Interviewer: The target is an RCK N-terminal domain-containing protein from Chloroflexota, possibly just one domain of it: MRVWVIGADQRGSEVLRQLKKNENIDVFVTDSKERPRAVSDGVINKVDQVEVVTPVNVNTLARRIRPDLIIIDPAADQRNLGRVTGGPTFAASLTTEIANASEYPCVVL

The starting nanobody, numbered sequentially along its chain, is: QVQLVESGGGLVQAGGSLRLSCAASGFTESILFEAWYRQAPGKEREWVAAITLLLEEKKYADSVKGRFTISRDNAKNTVYLQMNSLKPEDTAVYYCYVFALSFYWGQGTQVTVSA

This is the structural model for those sequences.
């Protein structure tokens, strides 16, 4: 089973710790930062790809990754240039837009 | 202890219908996502249908759109897959998957569709 984790901050790191316990789960991790919390805390050695995921590019990326499930950390919406100017409420709205645009099953944490 | 119990599989002729059930119990975290996946002999496991609990959104694989319906009974904490117009290509073991901070899945239920 292949799982694409978008965002490896607080909630993403918690999920990654649990997913590592299951050898039958292949995890692909993206984050907008090279060293998100999951990397700095040693949960994973590195992200598989440094990427800003948006409603516009999520399906193009997913067609390459071929995930069975997409898991979105609410903090994944750390888009540059002030895209996360509205704080947590704005971030939640944007991750919902990514999930709604996805052709693949999505869960927002 | 987390437990998922799948039922409702069986042998059916093409064009027939089956309803799969997955009863969930023992979860201490909120369930965020429930899904059905299937695996046919010699093939990789593929998703079939999914429902998110927060947004109540339903999604289907292209191969089952219009034929399968996912639904949930919140009182029984049970998710269903209504499978109509079944085809031999739908023959597989069907697995219930639940996400609540981690993944959980049951033993699977066999669905066999004869020509």
């Amino acid at each position: 089973m292949r799982v694409w984790v978008i965002g490896a901050d607080q909630r993403g790191s918690e999920v990654l710790r649990q997913l590592k316990k299951n050898e039958n789960i292949d995890v692909f991790v993206t984050d907008s930062k090279e060293r998100p919390r999951a990397v700095s805390d040693g949960v994973i050695n590195k992200v598989d790809q440094v990427e800003v995921v948006t409603p516009v590019n999520v399906n193009t990326l997913a067609r390459r990754i071929r995930p069975d499930l997409i898991i979105i950390d609410p903090a994944a919406d750390q888009r540059n240039l002030g895209r996360v100017t509205g704080g947590p409420t704005f971030a939640a709205s944007l991750t919902t837009e990514i999930a709604n645009a996805s052709e693949y099953p999505c869960v927002v944490l | 202890q987390v437990q998922l119990v799948e039922s409702g599989g069986g042998l059916v002729q093409a064009g027939g219908s089956l309803r799969l059930s997955c009863a969930a119990s023992g979860f201490t975290e909120s369930i965020l996502f429930e899904a059905w996946y299937r695996q046919a002999p010699g093939k990789e496991r593929e998703w079939v249908a999914a429902i998110t609990l927060l947004l109540e959104e339903k999604k289907y694989a292209d191969s089952v759109k219009g034929r399968f319906t996912i639904s949930r009974d919140n009182a029984k904490n049970t998710v269903y897959l209504q499978m109509n117009s079944l085809k031999p290509e739908d023959t597989a073991v069907y697995y219930c998957y639940v996400f609540a901070l981690s993944f959980y899945w049951g033993q699977g239920t066999q669905v066999t569709v004869s020509a």

Designer: Every structure and outcome here is a computed prediction, not a measurement.

Interviewer: Say Ala50Phe+Glu57Asn+Lys59Leu binds about as well as the starting design, our first parent. True or false?

Designer: False; it is predicted to bind worse, so the parent stays. In CDR2, Lys59 hydrogen-bonds to the backbone of target Ala99 and Ser102, which a leucine side chain cannot do. Ala50 and Glu57 only graze the target. The variant has no reliable pose, so the cause is uncertain.

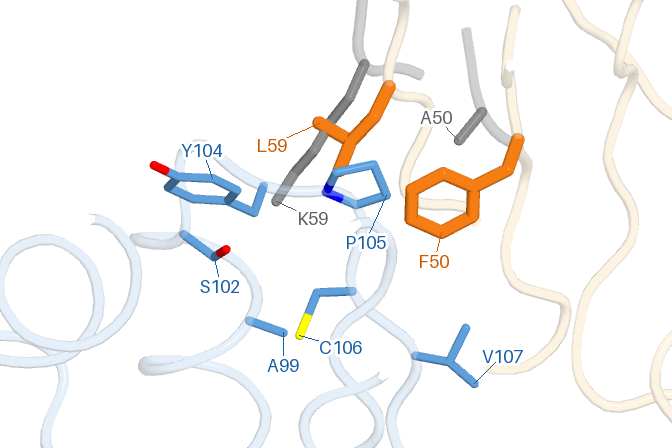
Lys59Leu and Ala50Phe near target Ala99, Ser102 and Pro105, with old side chains gray, new ones orange and target residues blue. Only one of the repeated predictions is pictured each time, with dashes for its possible hydrogen bonds; the text counts only contacts that most of the models share.

Interviewer: Does Leu32Phe+Thr52Tyr+Phe103Ile do anything to binding?

Designer: Yes, it weakens predicted binding and is dropped. In the parent, CDR1's Leu32 rests on target Val107, and CDR3's Phe103 covers target Met1, Val3, Leu19, Ile25 and Leu69. The new rings may crowd the interface, but no dependable pose shows this.

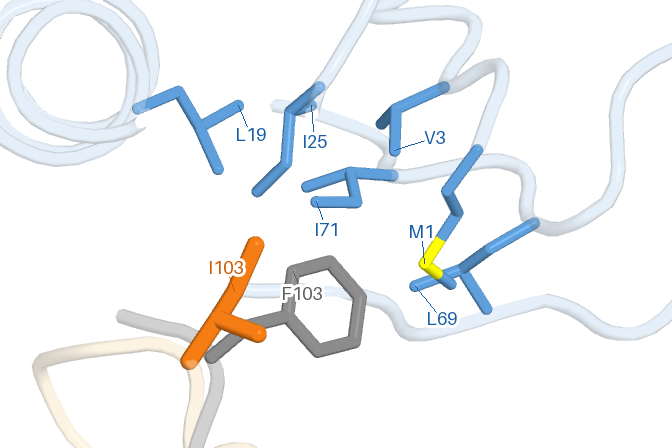
Phe103Ile, overlaid on the parent's pose, near target Met1, Leu19, Ile25 and Leu69.

Interviewer: Is Tyr97His+Ser102Gly likely to reinforce the interaction?

Designer: No, it likely undermines it, and we keep the parent. Both sit in CDR3, where Tyr97 leans on target Met1 and Ser102 has no steady partner. Histidine offers less hydrophobic surface and glycine may loosen the loop, though the pose is too uncertain to tell.

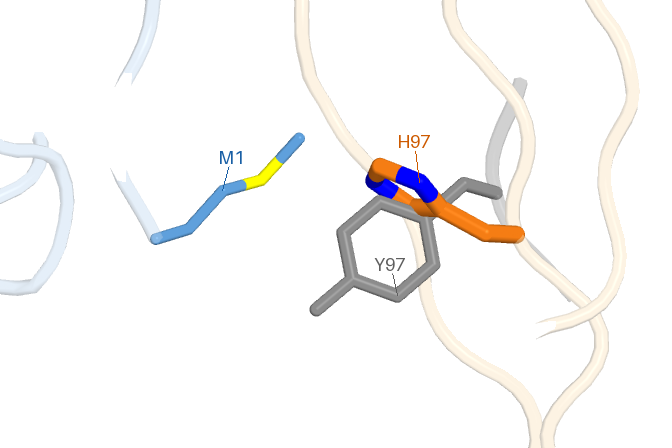
Tyr97His beside target Met1.

Interviewer: Would Leu101Phe+Phe103Leu make a stronger or weaker binder?

Designer: Far stronger, by prediction, and it becomes the parent. Phe101 brushes target Val15 and Gln18 as leucine did, plus Arg11. Leu103 keeps target Met1, Ile25 and Leu69 but no longer packs against Val3 and Leu19. These contacts don't explain the gain; perhaps moving the ring lets CDR3 sit more comfortably.

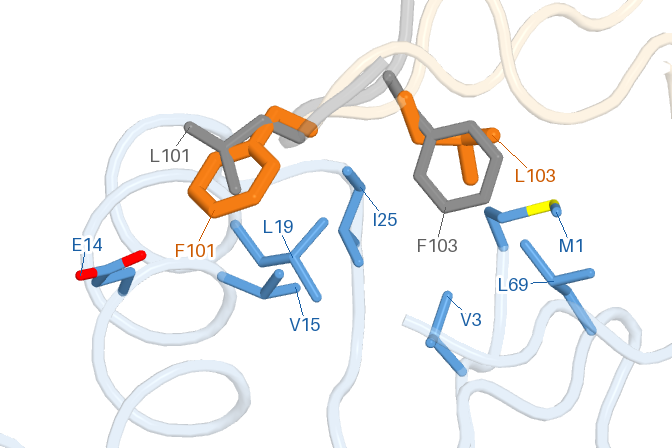
Phe103Leu and Leu101Phe near target Met1, Val15, Ile25 and Leu69.

Interviewer: True or false: Thr52Ser+Leu53Ile+Ser102Asn binds about like this new parent?

Designer: False; it is modelled to bind better, and all three swaps carry forward. Thr52 only skimmed target Cys106, whereas Ser52 hydrogen-bonds to its backbone, perhaps because losing a methyl group lets the hydroxyl approach. Asn102 now lies against target Gln18, and the unchanged Leu55 meets target Val108. Position 53 has no steady contact either way.

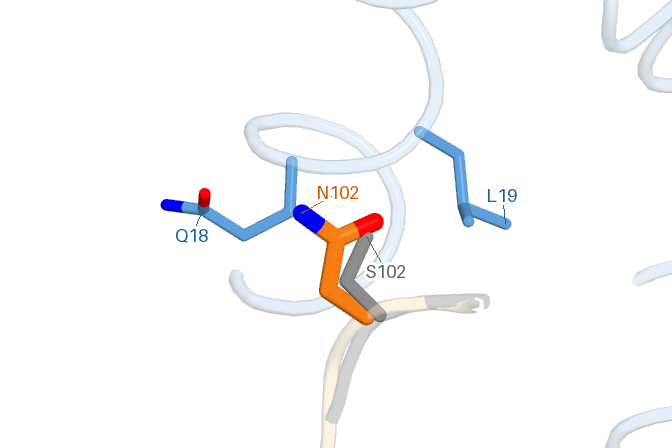
Ser102Asn beside target Gln18 and Leu19.

Interviewer: Does Glu57Asp+Lys59Glu+Leu103Lys affect binding at all?

Designer: Yes, predicted binding falls sharply, with no credible pose, so it is discarded. Binder position 57 was peripheral. Glutamate cannot replace Lys59 as a donor to backbone carbonyls, and Lys103 would bring charge to the greasy patch of target Met1, Ile25 and Leu69. Either could be costly.

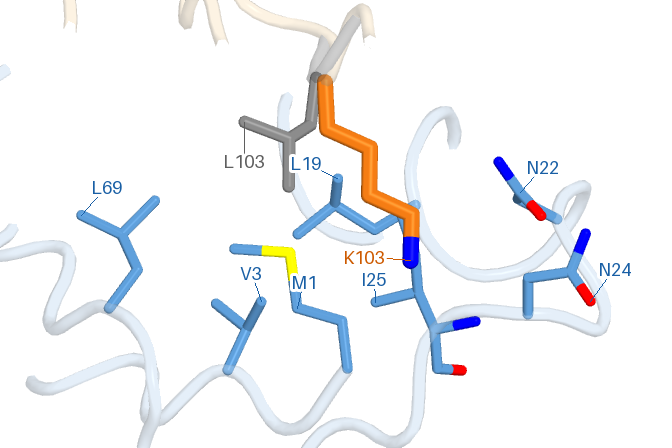
Leu103Lys, overlaid on the parent's pose, near target Met1, Ile25 and Leu69.

Interviewer: Should Leu32Ile+Leu55Ala reinforce the interaction?

Designer: No, it likely undermines it badly; the parent stands. Ile32 holds target Val107 but loses Leu109. Ala55 seems too short to reach target Thr96 and Val108 as leucine did. Ser52's hydrogen bond also disappears, suggesting that nearby packing supports it.

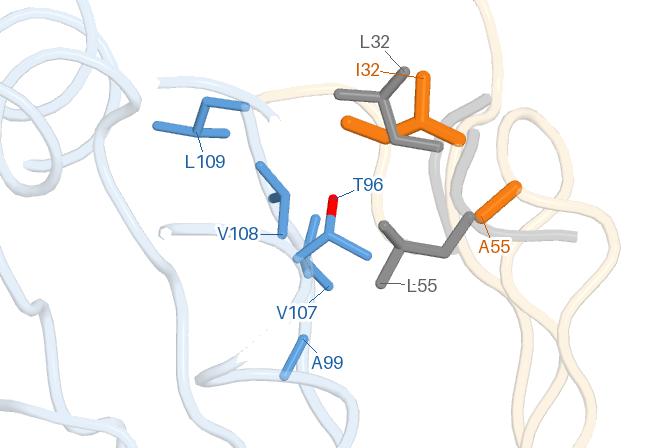
Leu32Ile and Leu55Ala near target Thr96, Val107, Val108 and Leu109.

Interviewer: Stronger or weaker with Ala50Leu+Phe99Lys+Phe101Leu?

Designer: Much weaker in the prediction, and we leave it behind. In the parent, Phe99 nestles among target Val15, Ile71, Val107 and Leu109, and Phe101 also touches Leu109. Burying lysine there is probably unfavorable, and Leu50 might crowd target Pro105. Without a trustworthy pose, the effects can't be separated.

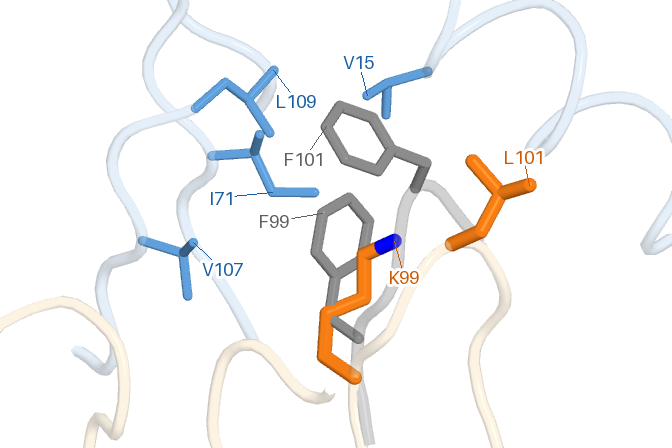
Phe99Lys and Phe101Leu near target Val15, Ile71, Val107 and Leu109.

Interviewer: Suppose I claim Leu55Met+Lys59Gln binds about as well as the parent.

Designer: False; it is computed to bind far worse and isn't kept. Met55 loses target Val108 and only grazes Thr96. Gln59 bonds to the backbone of target Cys106 instead of Ala99 and Ser102. The pose shifts, costing contacts at binder Leu32, Ser52 and Phe101, so the original pair may help hold the nanobody in register.

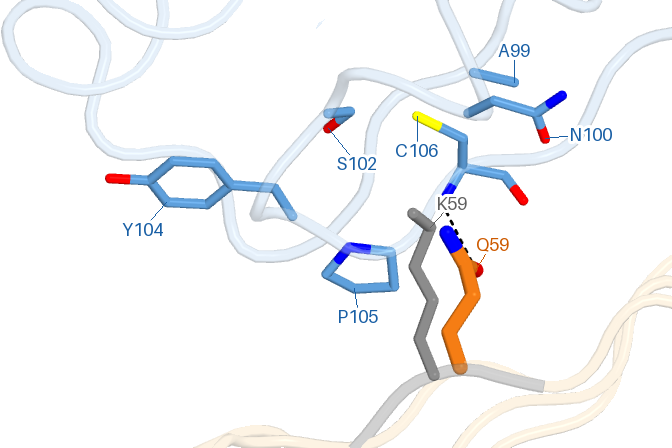
Lys59Gln near target Ala99, Ser102 and Cys106.

Interviewer: Does Leu32Ile+Glu57Arg+Phe101Asn change binding?

Designer: Yes, it greatly weakens modelled binding, so the parent remains. Arg57 reaches target Asn100, but Ile32 and the polar Asn101 both give up target Leu109, and Ser52 loses its bond. Uncovering that hydrophobic residue plausibly outweighs the new contact.

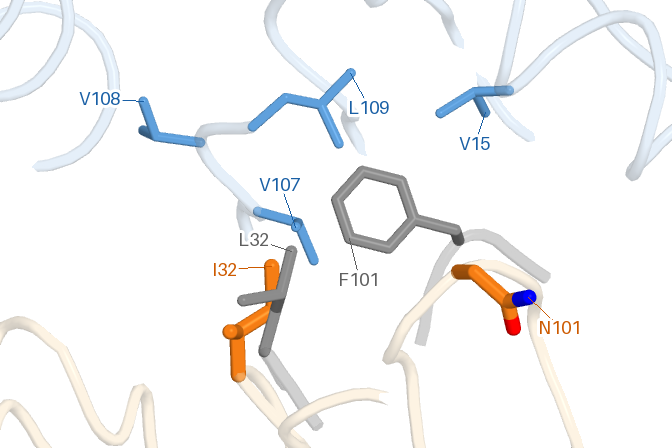
Leu32Ile and Phe101Asn near target Val15, Val107 and Leu109.

Interviewer: Is Leu32Phe+Ser52Val+Tyr97Ile likely to tighten the interaction?

Designer: No, it is expected to loosen it greatly and is set aside. Phe32 preserves contact with target Val107 and Leu109, and Ile97 with Met1. Valine, though, has no hydroxyl for target Cys106, and binder Leu55 loses its packing. A new salt bridge from binder Arg45 to target Asp68 apparently cannot compensate.

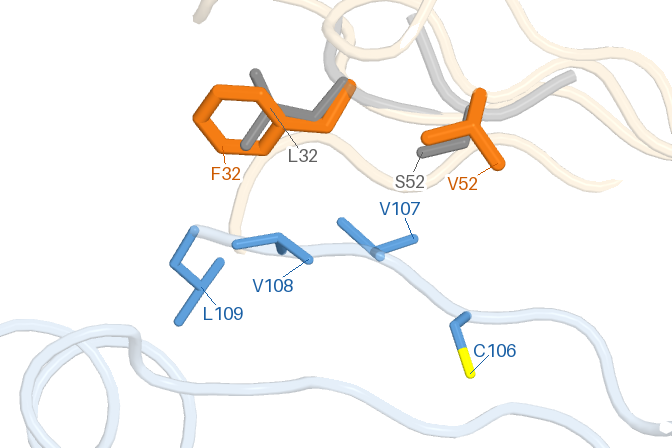
Leu32Phe and Ser52Val near target Cys106, Val107 and Leu109.

Interviewer: Would you call Ser52Thr+Leu55Thr stronger or weaker?

Designer: Weaker, as predicted, so the parent holds. Thr52 has a hydroxyl yet misses the bond to target Cys106, suggesting that shape matters too. Thr55, shorter and more polar than leucine, lets go of target Thr96 and Val108.

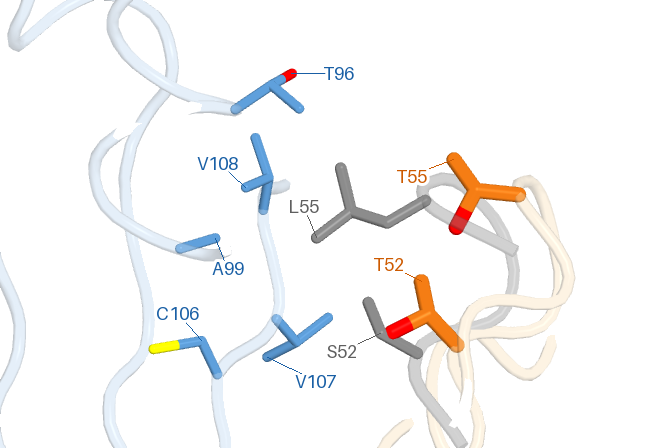
Leu55Thr and Ser52Thr near target Thr96, Cys106 and Val108.

Interviewer: Leu32Trp+Phe33Trp+Ser52Glu binds about like the parent: true or false?

Designer: False; predicted binding is far worse, and it goes no further. Trp32 loses target Val107, Trp33 loses target Pro105 and Cys106, and Glu52 finds no steady partner. Binder Leu55 detaches too. The extra bulk may hold the loops away from this strand of the target.

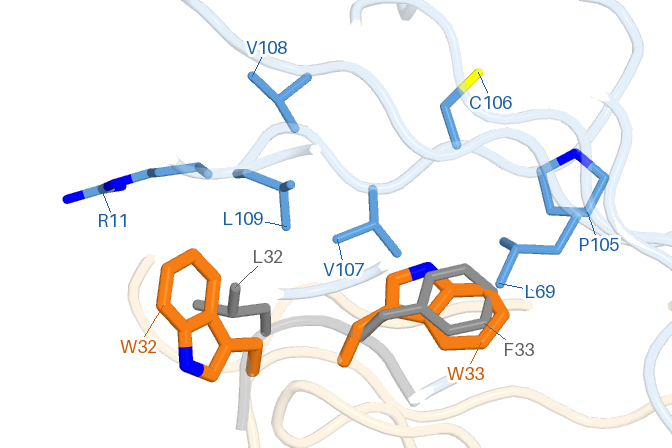
Phe33Trp and Leu32Trp near target Leu69, Pro105, Val107 and Leu109.

Interviewer: Does Phe33Ala+Leu54Ser do anything to binding?

Designer: Yes, it strengthens predicted binding and becomes the parent. Ala33 gives up phenylalanine's packing on target Leu69 and Pro105 through Val107. Ser54 hydrogen-bonds to the backbone of target Val108, which leucine only brushed. In the framework, Arg45 gains a salt bridge to target Asp68 while Tyr37 releases it. Removing the ring may let the nanobody resettle, but neither swap is seen alone.

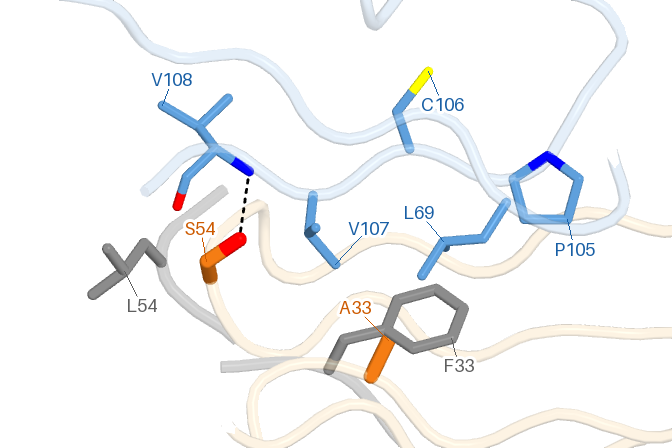
Phe33Ala and Leu54Ser near target Leu69, Val107 and Val108.

Interviewer: Is the interaction likely to be reinforced by Ser30Pro+Glu57Asn?

Designer: No, it is likely left about as it is, so we keep the parent. Position 30, in CDR1, has no steady contact before or after. Asn57 turns a glancing touch into a hydrogen bond with target Asn100, perhaps worth little at an edge where water competes.

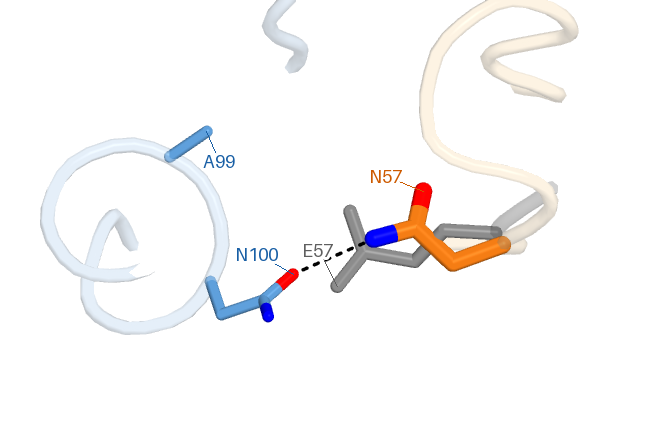
Glu57Asn beside target Ala99 and Asn100.

Interviewer: Would Ala33Gln+Tyr97His give a stronger or weaker binder?

Designer: A weaker one, in the model, and it isn't adopted. Gln33 bonds to the backbone of target Cys106 and lies against Val107. But His97 loses tyrosine's packing on target Met1 and Asp68, along with its bond to Asp68's backbone. Despite some gains elsewhere, framework Tyr37, Arg45 and Trp47 each shed a contact, so the losses seem to dominate.

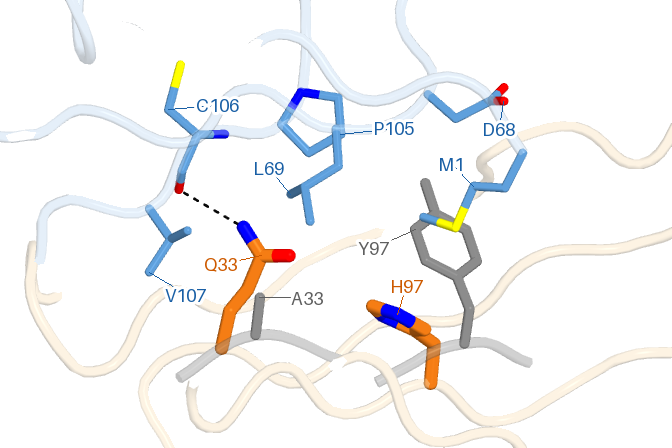
Tyr97His and Ala33Gln near target Met1, Asp68, Cys106 and Val107.

Interviewer: Which design comes out best overall?

Designer: The one carrying Phe33Ala+Thr52Ser+Leu53Ile+Leu54Ser+Leu101Phe+Ser102Asn+Phe103Leu. It has a confidently modelled interface and is predicted to bind far better than the start: QVQLVESGGGLVQAGGSLRLSCAASGFTESILAEAWYRQAPGKEREWVAAISISLEEKKYADSVKGRFTISRDNAKNTVYLQMNSLKPEDTAVYYCYVFAFNLYWGQGTQVTVSA

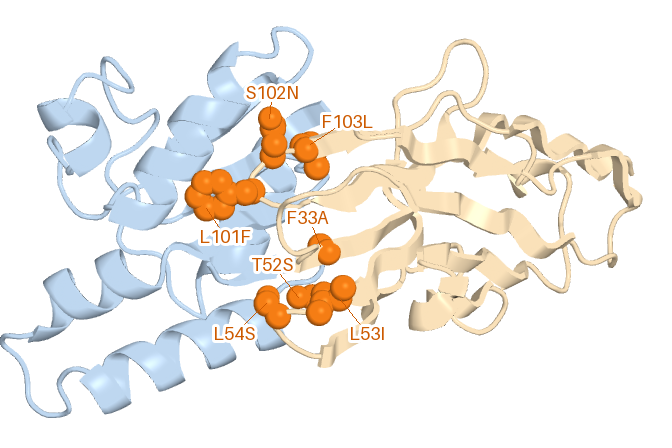
The final complex, with the target pale blue, the binder pale orange and side chains that differ from the start as orange spheres.

Interviewer: So what does this target want from a binder?

Designer: The predictions favor hydrogen bonds to its backbone, flanked by hydrophobic packing. In CDR2, that means serines at 52 and 54 for target Cys106 and Val108, Lys59 for target Ala99, Ser102 and Tyr104, and Leu55 against target Val108. In CDR3, they favor Phe99 on the patch around target Val15 and Ile71, Leu103 on target Met1 and Ile25, and Tyr97 at target Met1 and Asp68. Framework Trp47 covers target Pro105, while Glu44 and Arg45 pair with target Arg66 and Asp68.

Since the swaps came in groups, single-position lessons are tentative. Still, the predictions argue against charge at binder positions 99 and 103, bulk or branching at 52, shortening Leu55, and replacing Lys59 or Tyr97. Position 33 can be small, and an added contact at 57 appears to offer little.